Target, a NusG-like N-terminal domain-containing protein: MIESNKNWYAIYVRSRSEKKVAIELDATGIDYYLPIIRVLKTWSDRKKWIEEPLFKSYIFVNIDQSEFYKAINIPNSVRYISFEGKAVVIPPQQIEAIKYFLEEINPPQVDEMEMKKGMKVEIILGNLTGLKGELIELNGKERVKIRIDVVNKSITLQIPKNKLKVIK

Starting antibody Fv: VH: QVQLVQSGAEVKKPGSSVKVSCKASGGSFSFTTIHWVRQAPGQGLEWMGEIMVILGFPDYNQRFKGRVTITADESTSTAYMELSSLRSEDTAVYYCARDARESGVDAMDIWGQGTLVTVSS VL: DIVMTQTPLSLSVTPGQPASISCRSSQSLVDDDGINWLHWYLQKPGQSPQLLIYEVSNRYSGVPDRFSGSGSGTDFTLKISRVEAEDVGVYYCMQDLDRPYTFGQGTKLEIK

Predicted complex (target, then binder):
Amino acid sequence: MIESNKNWYAIYVRSRSEKKVAIELDATGIDYYLPIIRVLKTWSDRKKWIEEPLFKSYIFVNIDQSEFYKAINIPNSVRYISFEGKAVVIPPQQIEAIKYFLEEINPPQVDEMEMKKGMKVEIILGNLTGLKGELIELNGKERVKIRIDVVNKSITLQIPKNKLKVIK
Amino acid sequence: QVQLVQSGAEVKKPGSSVKVSCKASGGSFSFTTIHWVRQAPGQGLEWMGEIMVILGFPDYNQRFKGRVTITADESTSTAYMELSSLRSEDTAVYYCARDARESGVDAMDIWGQGTLVTVSS
Amino acid sequence: DIVMTQTPLSLSVTPGQPASISCRSSQSLVDDDGINWLHWYLQKPGQSPQLLIYEVSNRYSGVPDRFSGSGSGTDFTLKISRVEAEDVGVYYCMQDLDRPYTFGQGTKLEIK
Repeated sequence: MIESNKNWYAIYVRSRSEKKVAIELDATGIDYYLPIIRVLKTWSDRKKWIEEPLFKSYIFVNIDQSEFYKAINIPNSVRYISFEGKAVVIPPQQIEAIKYFLEEINPPQVDEMEMKKGMKVEIILGNLTGLKGELIELNGKERVKIRIDVVNKSITLQIPKNKLKVIK
Repeated sequence: QVQLVQSGAEVKKPGSSVKVSCKASGGSFSFTTIHWVRQAPGQGLEWMGEIMVILGFPDYNQRFKGRVTITADESTSTAYMELSSLRSEDTAVYYCARDARESGVDAMDIWGQGTLVTVSS
Repeated sequence: DIVMTQTPLSLSVTPGQPASISCRSSQSLVDDDGINWLHWYLQKPGQSPQLLIYEVSNRYSGVPDRFSGSGSGTDFTLKISRVEAEDVGVYYCMQDLDRPYTFGQGTKLEIK
């Protein structure tokens, strides 16, 4: 199996160049991993989710001997993390531990999913849990208006997005 | 709820070494960076180095290269800083501080109480 | 090394009056994404440093809104709109753009 010839290594990169190095590694065809955390930052007059490196100045590469010089010669790459003059091989389980950690702390992509007028929703929290309805108006970033059809009438509620799930 | 608790004050002779511990509680230890910062009496703050706990990768201020060793023990949630070949100008309060990205804050947000190390002949 | 220079080094303020502390870096603290890696810490008498403001202008949890930060590039300012007795201590700016990370000399704030 050709896969057994590759090992994980860490490359130290210039400060705040992690994303640039990742772009170049990808373009070079080198198997890499840049751990990214999603953080909510205030940008000018609004809040925005920003993707940032979990570890400053580090990027990981899964490479064999033929790729060793290619990976370090990427602009803004400084050196392999080494012990006694030899690049340190990172056990794959440590890479997997980082991935599992990030799955737990990064917000689900669904919370940034477009809510659109006409979508079917279900209330999942509070006294009205289980009621199904239809999105009829988006009121700002945190609340929406929904319509719930009951036996002989429809009612309209303004409700926090976090008390709903989109169905279908 | 996140706390860093450091070992107690020490008095040392010139030429010896000191090892200060920093025990974390109330959060993820493995996915943090632990920094060490010192403060000589009446003086400002000086960054000594850091360790990325999960991989055990230290990074040192070059001023201390060769004299400082920073380590972490995940099983006890404890980081250590060892300073060797002590001099009288190494008399200072030594702080550990953590940088944990899951809070959305990218800075040293939780600090230990400090450890006074006195170097006297 | 990035040198951080604070002015003034000492400040005496009447309670209720504003205070302003300047921090200048020897090189730009802005990264390629436009983020300025400048933070402010307060060390109250007998205590460890505590984070006040991160990335120029973001107040840390629990920090009163009378504290504000501004600036970019090499010039940064911490302002206290109305100084209170509990604000006494030494204020430090700090950069973590490039290793080694460095602090300003500190500004001691006292009450008149």

The site has a hydrophobic face, including target Phe55, Tyr58, Phe60, Ile98 and Phe101, which meets CDR-H1 and CDR-H2. A more polar stretch, including target Arg16, Lys41, Glu52 and Lys56, meets CDR-H3 and the light chain. Residues are numbered sequentially along each chain, not by an antibody scheme. All structures and effects on binding are computational predictions, not measurements. Each variant is built on and compared with the template, the best design up to that point.

In the light-chain Arg99Thr mutant, predicted target binding is diminished. This CDR-L3 arginine hydrogen-bonds to target Tyr12 and Ser57, whereas threonine only grazes Tyr12 and is presumably too short to replace it.

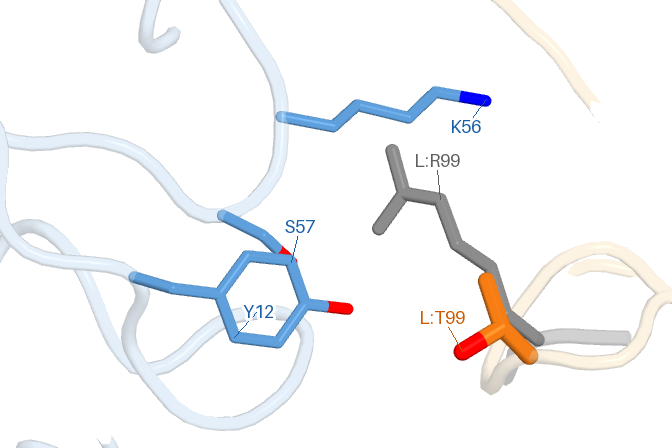
Light-chain Arg99Thr, with the old side chain in gray, the new one in orange, and target Tyr12, Lys56 and Ser57 in blue. Only one of the repeated predictions is pictured each time, with dashes for its possible hydrogen bonds; the description keeps to bonds found in a majority of the models.

Carrying heavy-chain Leu55Tyr and light-chain Asp33Ala, the binder is predicted to bind far worse than the template. The CDR-H2 leucine lies against target Phe60, Ile90 and Gln94, and the CDR-L1 aspartate pairs with target Lys19. The variant cannot be placed reliably, so crowding by tyrosine and loss of the salt bridge both remain possible causes.

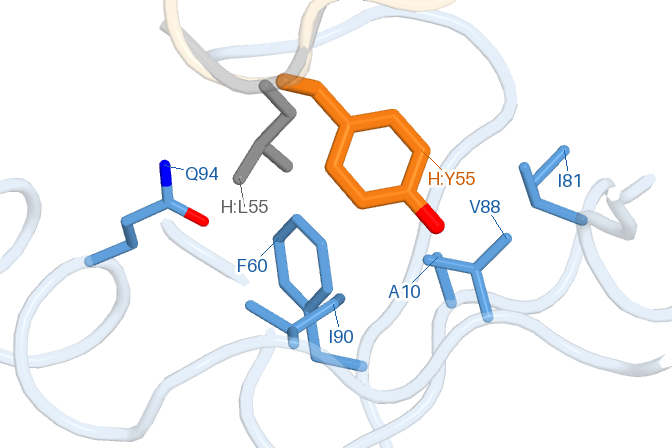
Heavy-chain Leu55Tyr, laid onto the template's pose, near target Phe60, Ile90 and Gln94.

The variant with heavy-chain Phe31Asp and Arg101Tyr is modelled as a weaker binder than the template. In CDR-H1, aspartate keeps contact with target Phe101 but loses Ala97 and Ile98. In CDR-H3, tyrosine rests on target Leu54 and Phe55, giving up arginine's salt bridge to Glu52 and hydrogen bonds to the Pro53 and Leu54 backbone. Either loss could be responsible.

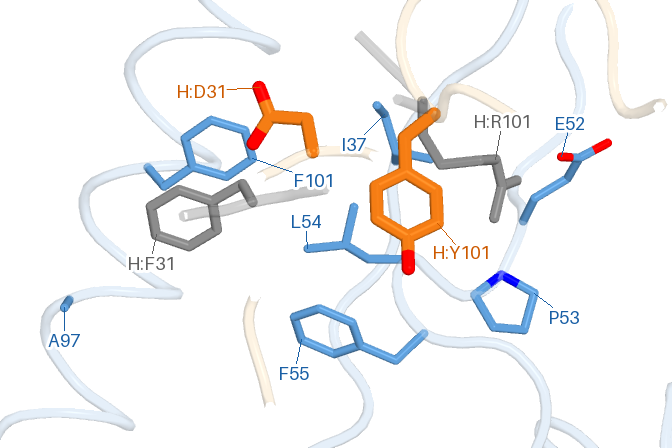
Heavy-chain Arg101Tyr and Phe31Asp with target Glu52, Pro53, Leu54, Phe55, Ala97 and Phe101.

After heavy-chain Asp59Asn, the binder is expected to bind tighter, and this variant becomes the template. The CDR-H2 side chain switches its hydrogen bond from target Tyr12 to Tyr58. A neutral amide may suit these aromatic surroundings better than a carboxylate, although heavy-chain Asp106 loses its salt bridge to target Lys56.

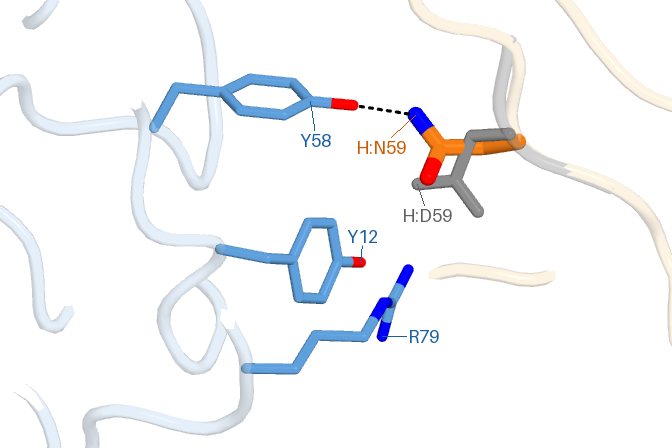
Heavy-chain Asp59Asn, with the old binder laid onto the new pose, near target Tyr12, Tyr58 and Arg79.

In the light-chain Gly34Asp mutant, computed binding is enhanced, and the mutation is carried forward. The CDR-L1 glycine only brushes target Trp43. Aspartate packs against that residue, adds a backbone hydrogen bond to it and forms a salt bridge with target Arg46, plausibly anchoring the loop.

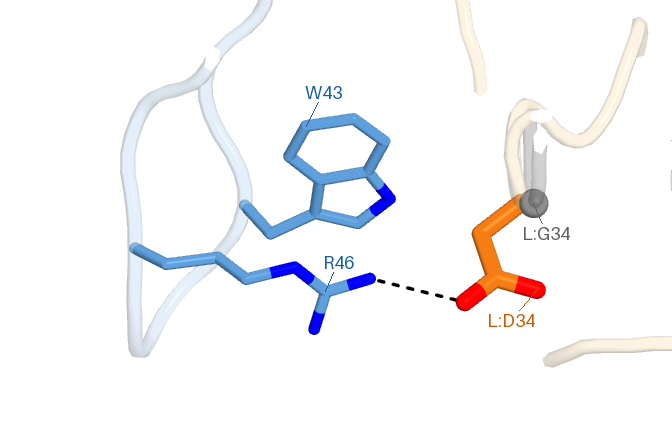
Light-chain Gly34Asp with target Trp43 and Arg46.

Carrying heavy-chain Pro58Thr, the binder is predicted to bind much like the template, which is retained. Both residues make only glancing contact with target Tyr58, suggesting that this CDR-H2 side chain contributes little.

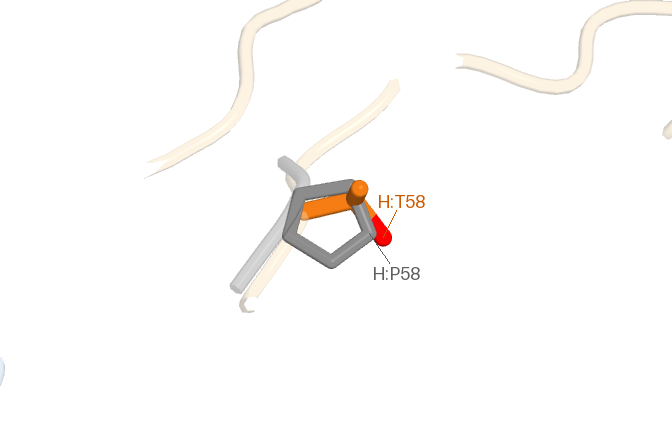
Heavy-chain Pro58Thr, with no target residue close enough to draw.

The light-chain Asp31Ser variant is predicted to be a weaker binder than the template. Both CDR-L1 residues lie against target Arg16, so the local contacts do not explain the decline. A negative charge beside that arginine may help, and the variant also loses packing between light-chain Ile35 and target Lys41.

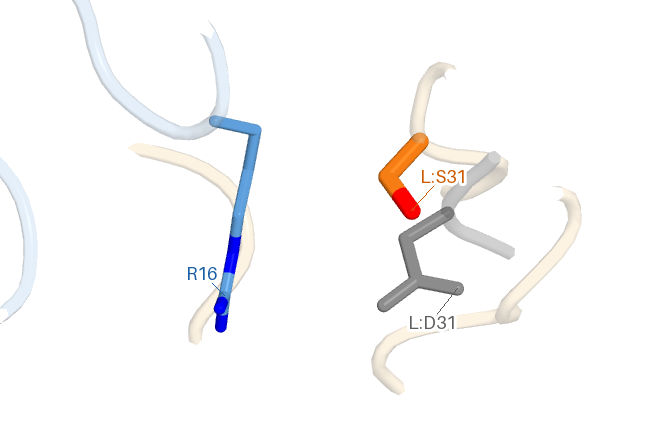
Light-chain Asp31Ser with target Arg16.

After light-chain Arg99Asn, the binder is expected to bind far more loosely. In this template, arginine hydrogen-bonds to target Tyr12 and the Lys56 backbone. Asparagine makes no persistent contact, and heavy-chain Asn59 loses its bond to target Tyr58. As with threonine, a short, neutral side chain seems unable to span the gap.

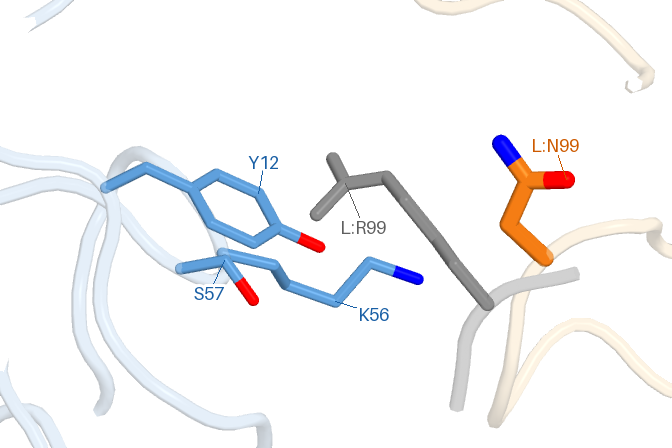
Light-chain Arg99Asn with target Tyr12, Lys56 and Ser57.

In the light-chain Tyr101Met mutant, modelled binding is greatly diminished. This CDR-L3 tyrosine only skims target Lys56, and losing so light a contact hardly explains the drop. However, heavy-chain Leu55, Phe57 and Asn59 lose contacts with target Phe55, Ile90 and Tyr58, respectively, so the ring may support neighboring loops.

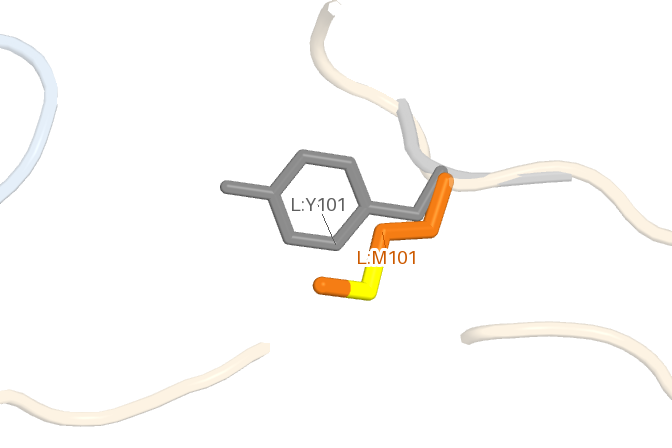
Light-chain Tyr101Met, with the old binder laid onto the new pose and no target residue near enough to draw.

Carrying light-chain Leu97Asn, the binder is computed to bind like the template, and the mutation is not kept. This CDR-L3 residue trades packing on target Arg16 and a backbone hydrogen bond to Ser15 for a hydrogen bond to Arg16. Light-chain Asp98 picks up target Ser15, which may even out the exchange.

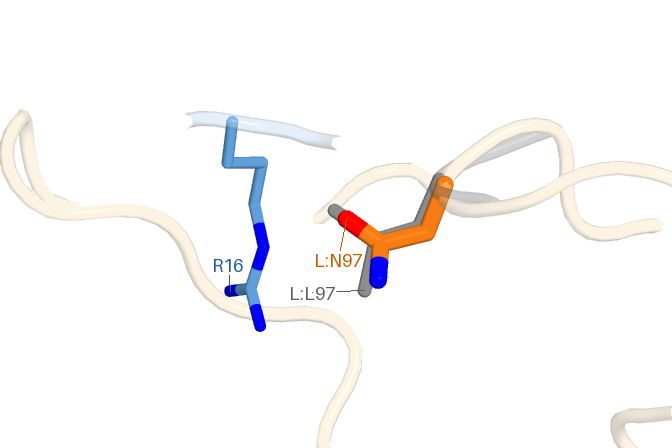
Light-chain Leu97Asn with target Arg16.

The variant with heavy-chain Asp99Thr and light-chain Leu97Tyr is predicted to be a stronger binder and becomes the template. Neither residue at the CDR-H3 position engages the target steadily, while the new tyrosine packs against target Arg16 and makes a backbone hydrogen bond to it. Light-chain Asp31 gains a salt bridge to that arginine, and heavy-chain Asp106 replaces light-chain Asp96 as the partner of target Lys56. The gain cannot be assigned to either mutation alone.

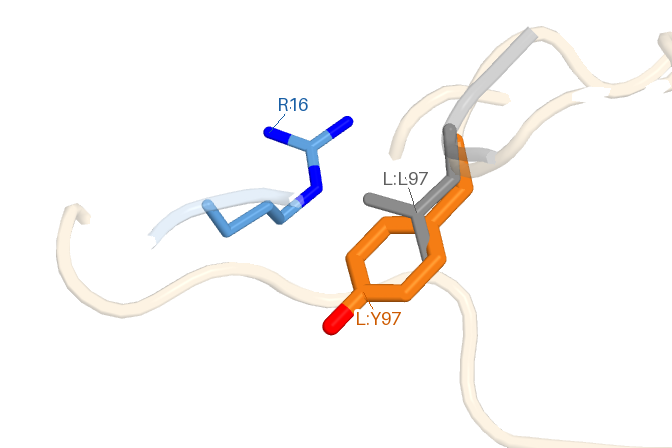
Light-chain Leu97Tyr with target Arg16.

After heavy-chain Ile54Ser, the binder is expected to bind much more loosely. The CDR-H2 isoleucine sits against target Phe55, and a small polar serine would presumably cover that ring poorly. The variant's placement is too uncertain to assign new contacts.

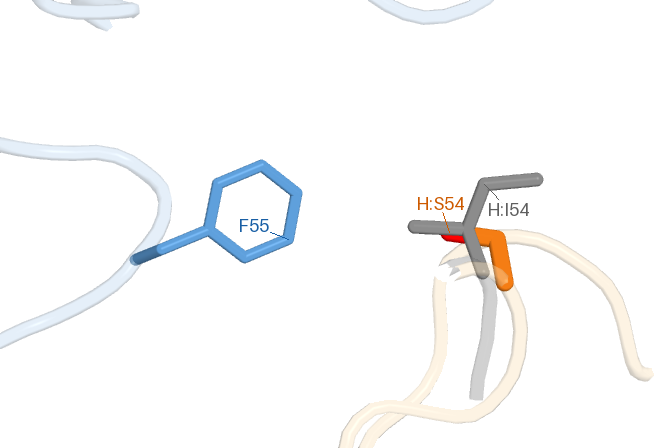
Heavy-chain Ile54Ser, laid onto the template's pose, with target Phe55.

In the mutant combining heavy-chain Asn59Trp and light-chain Asp31Trp, predicted binding is sharply diminished. The first tryptophan loses the hydrogen bond to target Tyr58, and the second touches target Arg16 without a salt bridge. The binder shifts, perhaps to accommodate the added bulk, and light-chain Asp34 loses its bonds to target Trp43 and Arg46.

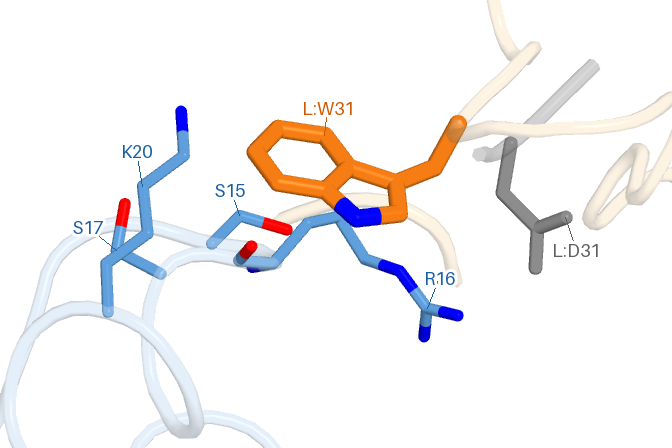
Light-chain Asp31Trp with target Ser15, Arg16, Ser17 and Lys20.

Carrying heavy-chain Phe31Asn and light-chain Asp34Tyr, the binder is modelled to bind worse than the template. Asparagine retains target Phe101 but loses Ile98, while tyrosine gives up the bonds to target Trp43 and Arg46 and only grazes Trp43. Reduced hydrophobic packing, the missing charge pair or both may be the cause.

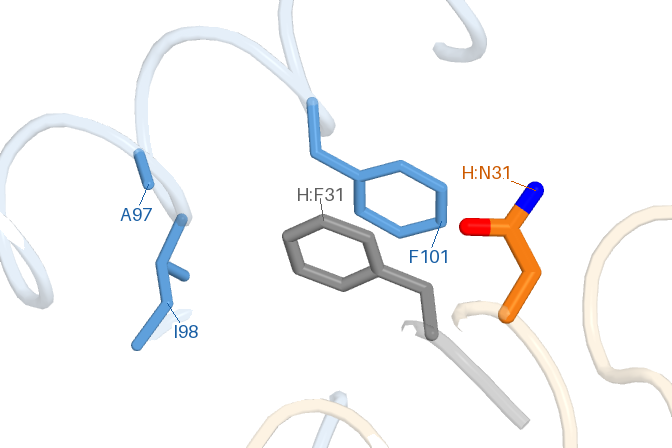
Heavy-chain Phe31Asn with target Ala97, Ile98 and Phe101.

The best design carries heavy-chain Asp59Asn and Asp99Thr with light-chain Gly34Asp and Leu97Tyr. It is predicted to bind far better than the starting Fv, through a confidently modelled interface.

Final sequence: VH: QVQLVQSGAEVKKPGSSVKVSCKASGGSFSFTTIHWVRQAPGQGLEWMGEIMVILGFPNYNQRFKGRVTITADESTSTAYMELSSLRSEDTAVYYCARTARESGVDAMDIWGQGTLVTVSS VL: DIVMTQTPLSLSVTPGQPASISCRSSQSLVDDDDINWLHWYLQKPGQSPQLLIYEVSNRYSGVPDRFSGSGSGTDFTLKISRVEAEDVGVYYCMQDYDRPYTFGQGTKLEIK

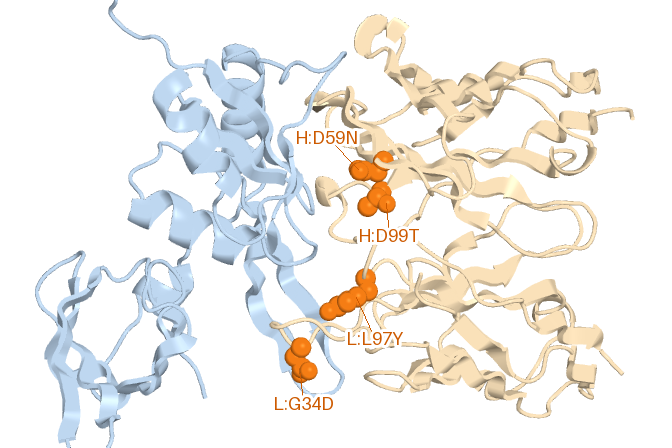
The final complex, with the target in pale blue, the binder in pale orange and side chains that differ from the start as orange spheres.

On the target's hydrophobic face, the predictions favor nonpolar side chains: heavy-chain Phe31 against target Ile98 and Phe101, and heavy-chain Met52, Ile54, Leu55 and Phe57 around target Phe55, Tyr58 and Phe60. Among these, only Ile54 is probed by a single mutation. Beside them, a neutral amide is preferred at heavy-chain position 59.

Across the polar stretch, they favor complementary charge and reach. Light-chain Asp31 and Asp34 pair with target Arg16 and Arg46, heavy-chain Arg101 pairs with target Glu52, and light-chain Arg99 reaches the target backbone at Lys56. Light-chain Tyr97 and heavy-chain Thr99 are favored as a pair, and light-chain Tyr101 is best retained despite its scant contact. The predictions argue against shortening light-chain Arg99, removing those CDR-L1 charges or making the hydrophobic contacts polar. On the evidence of double mutants only, they also disfavor large aromatic rings at heavy-chain positions 55 and 59 and light-chain positions 31 and 34.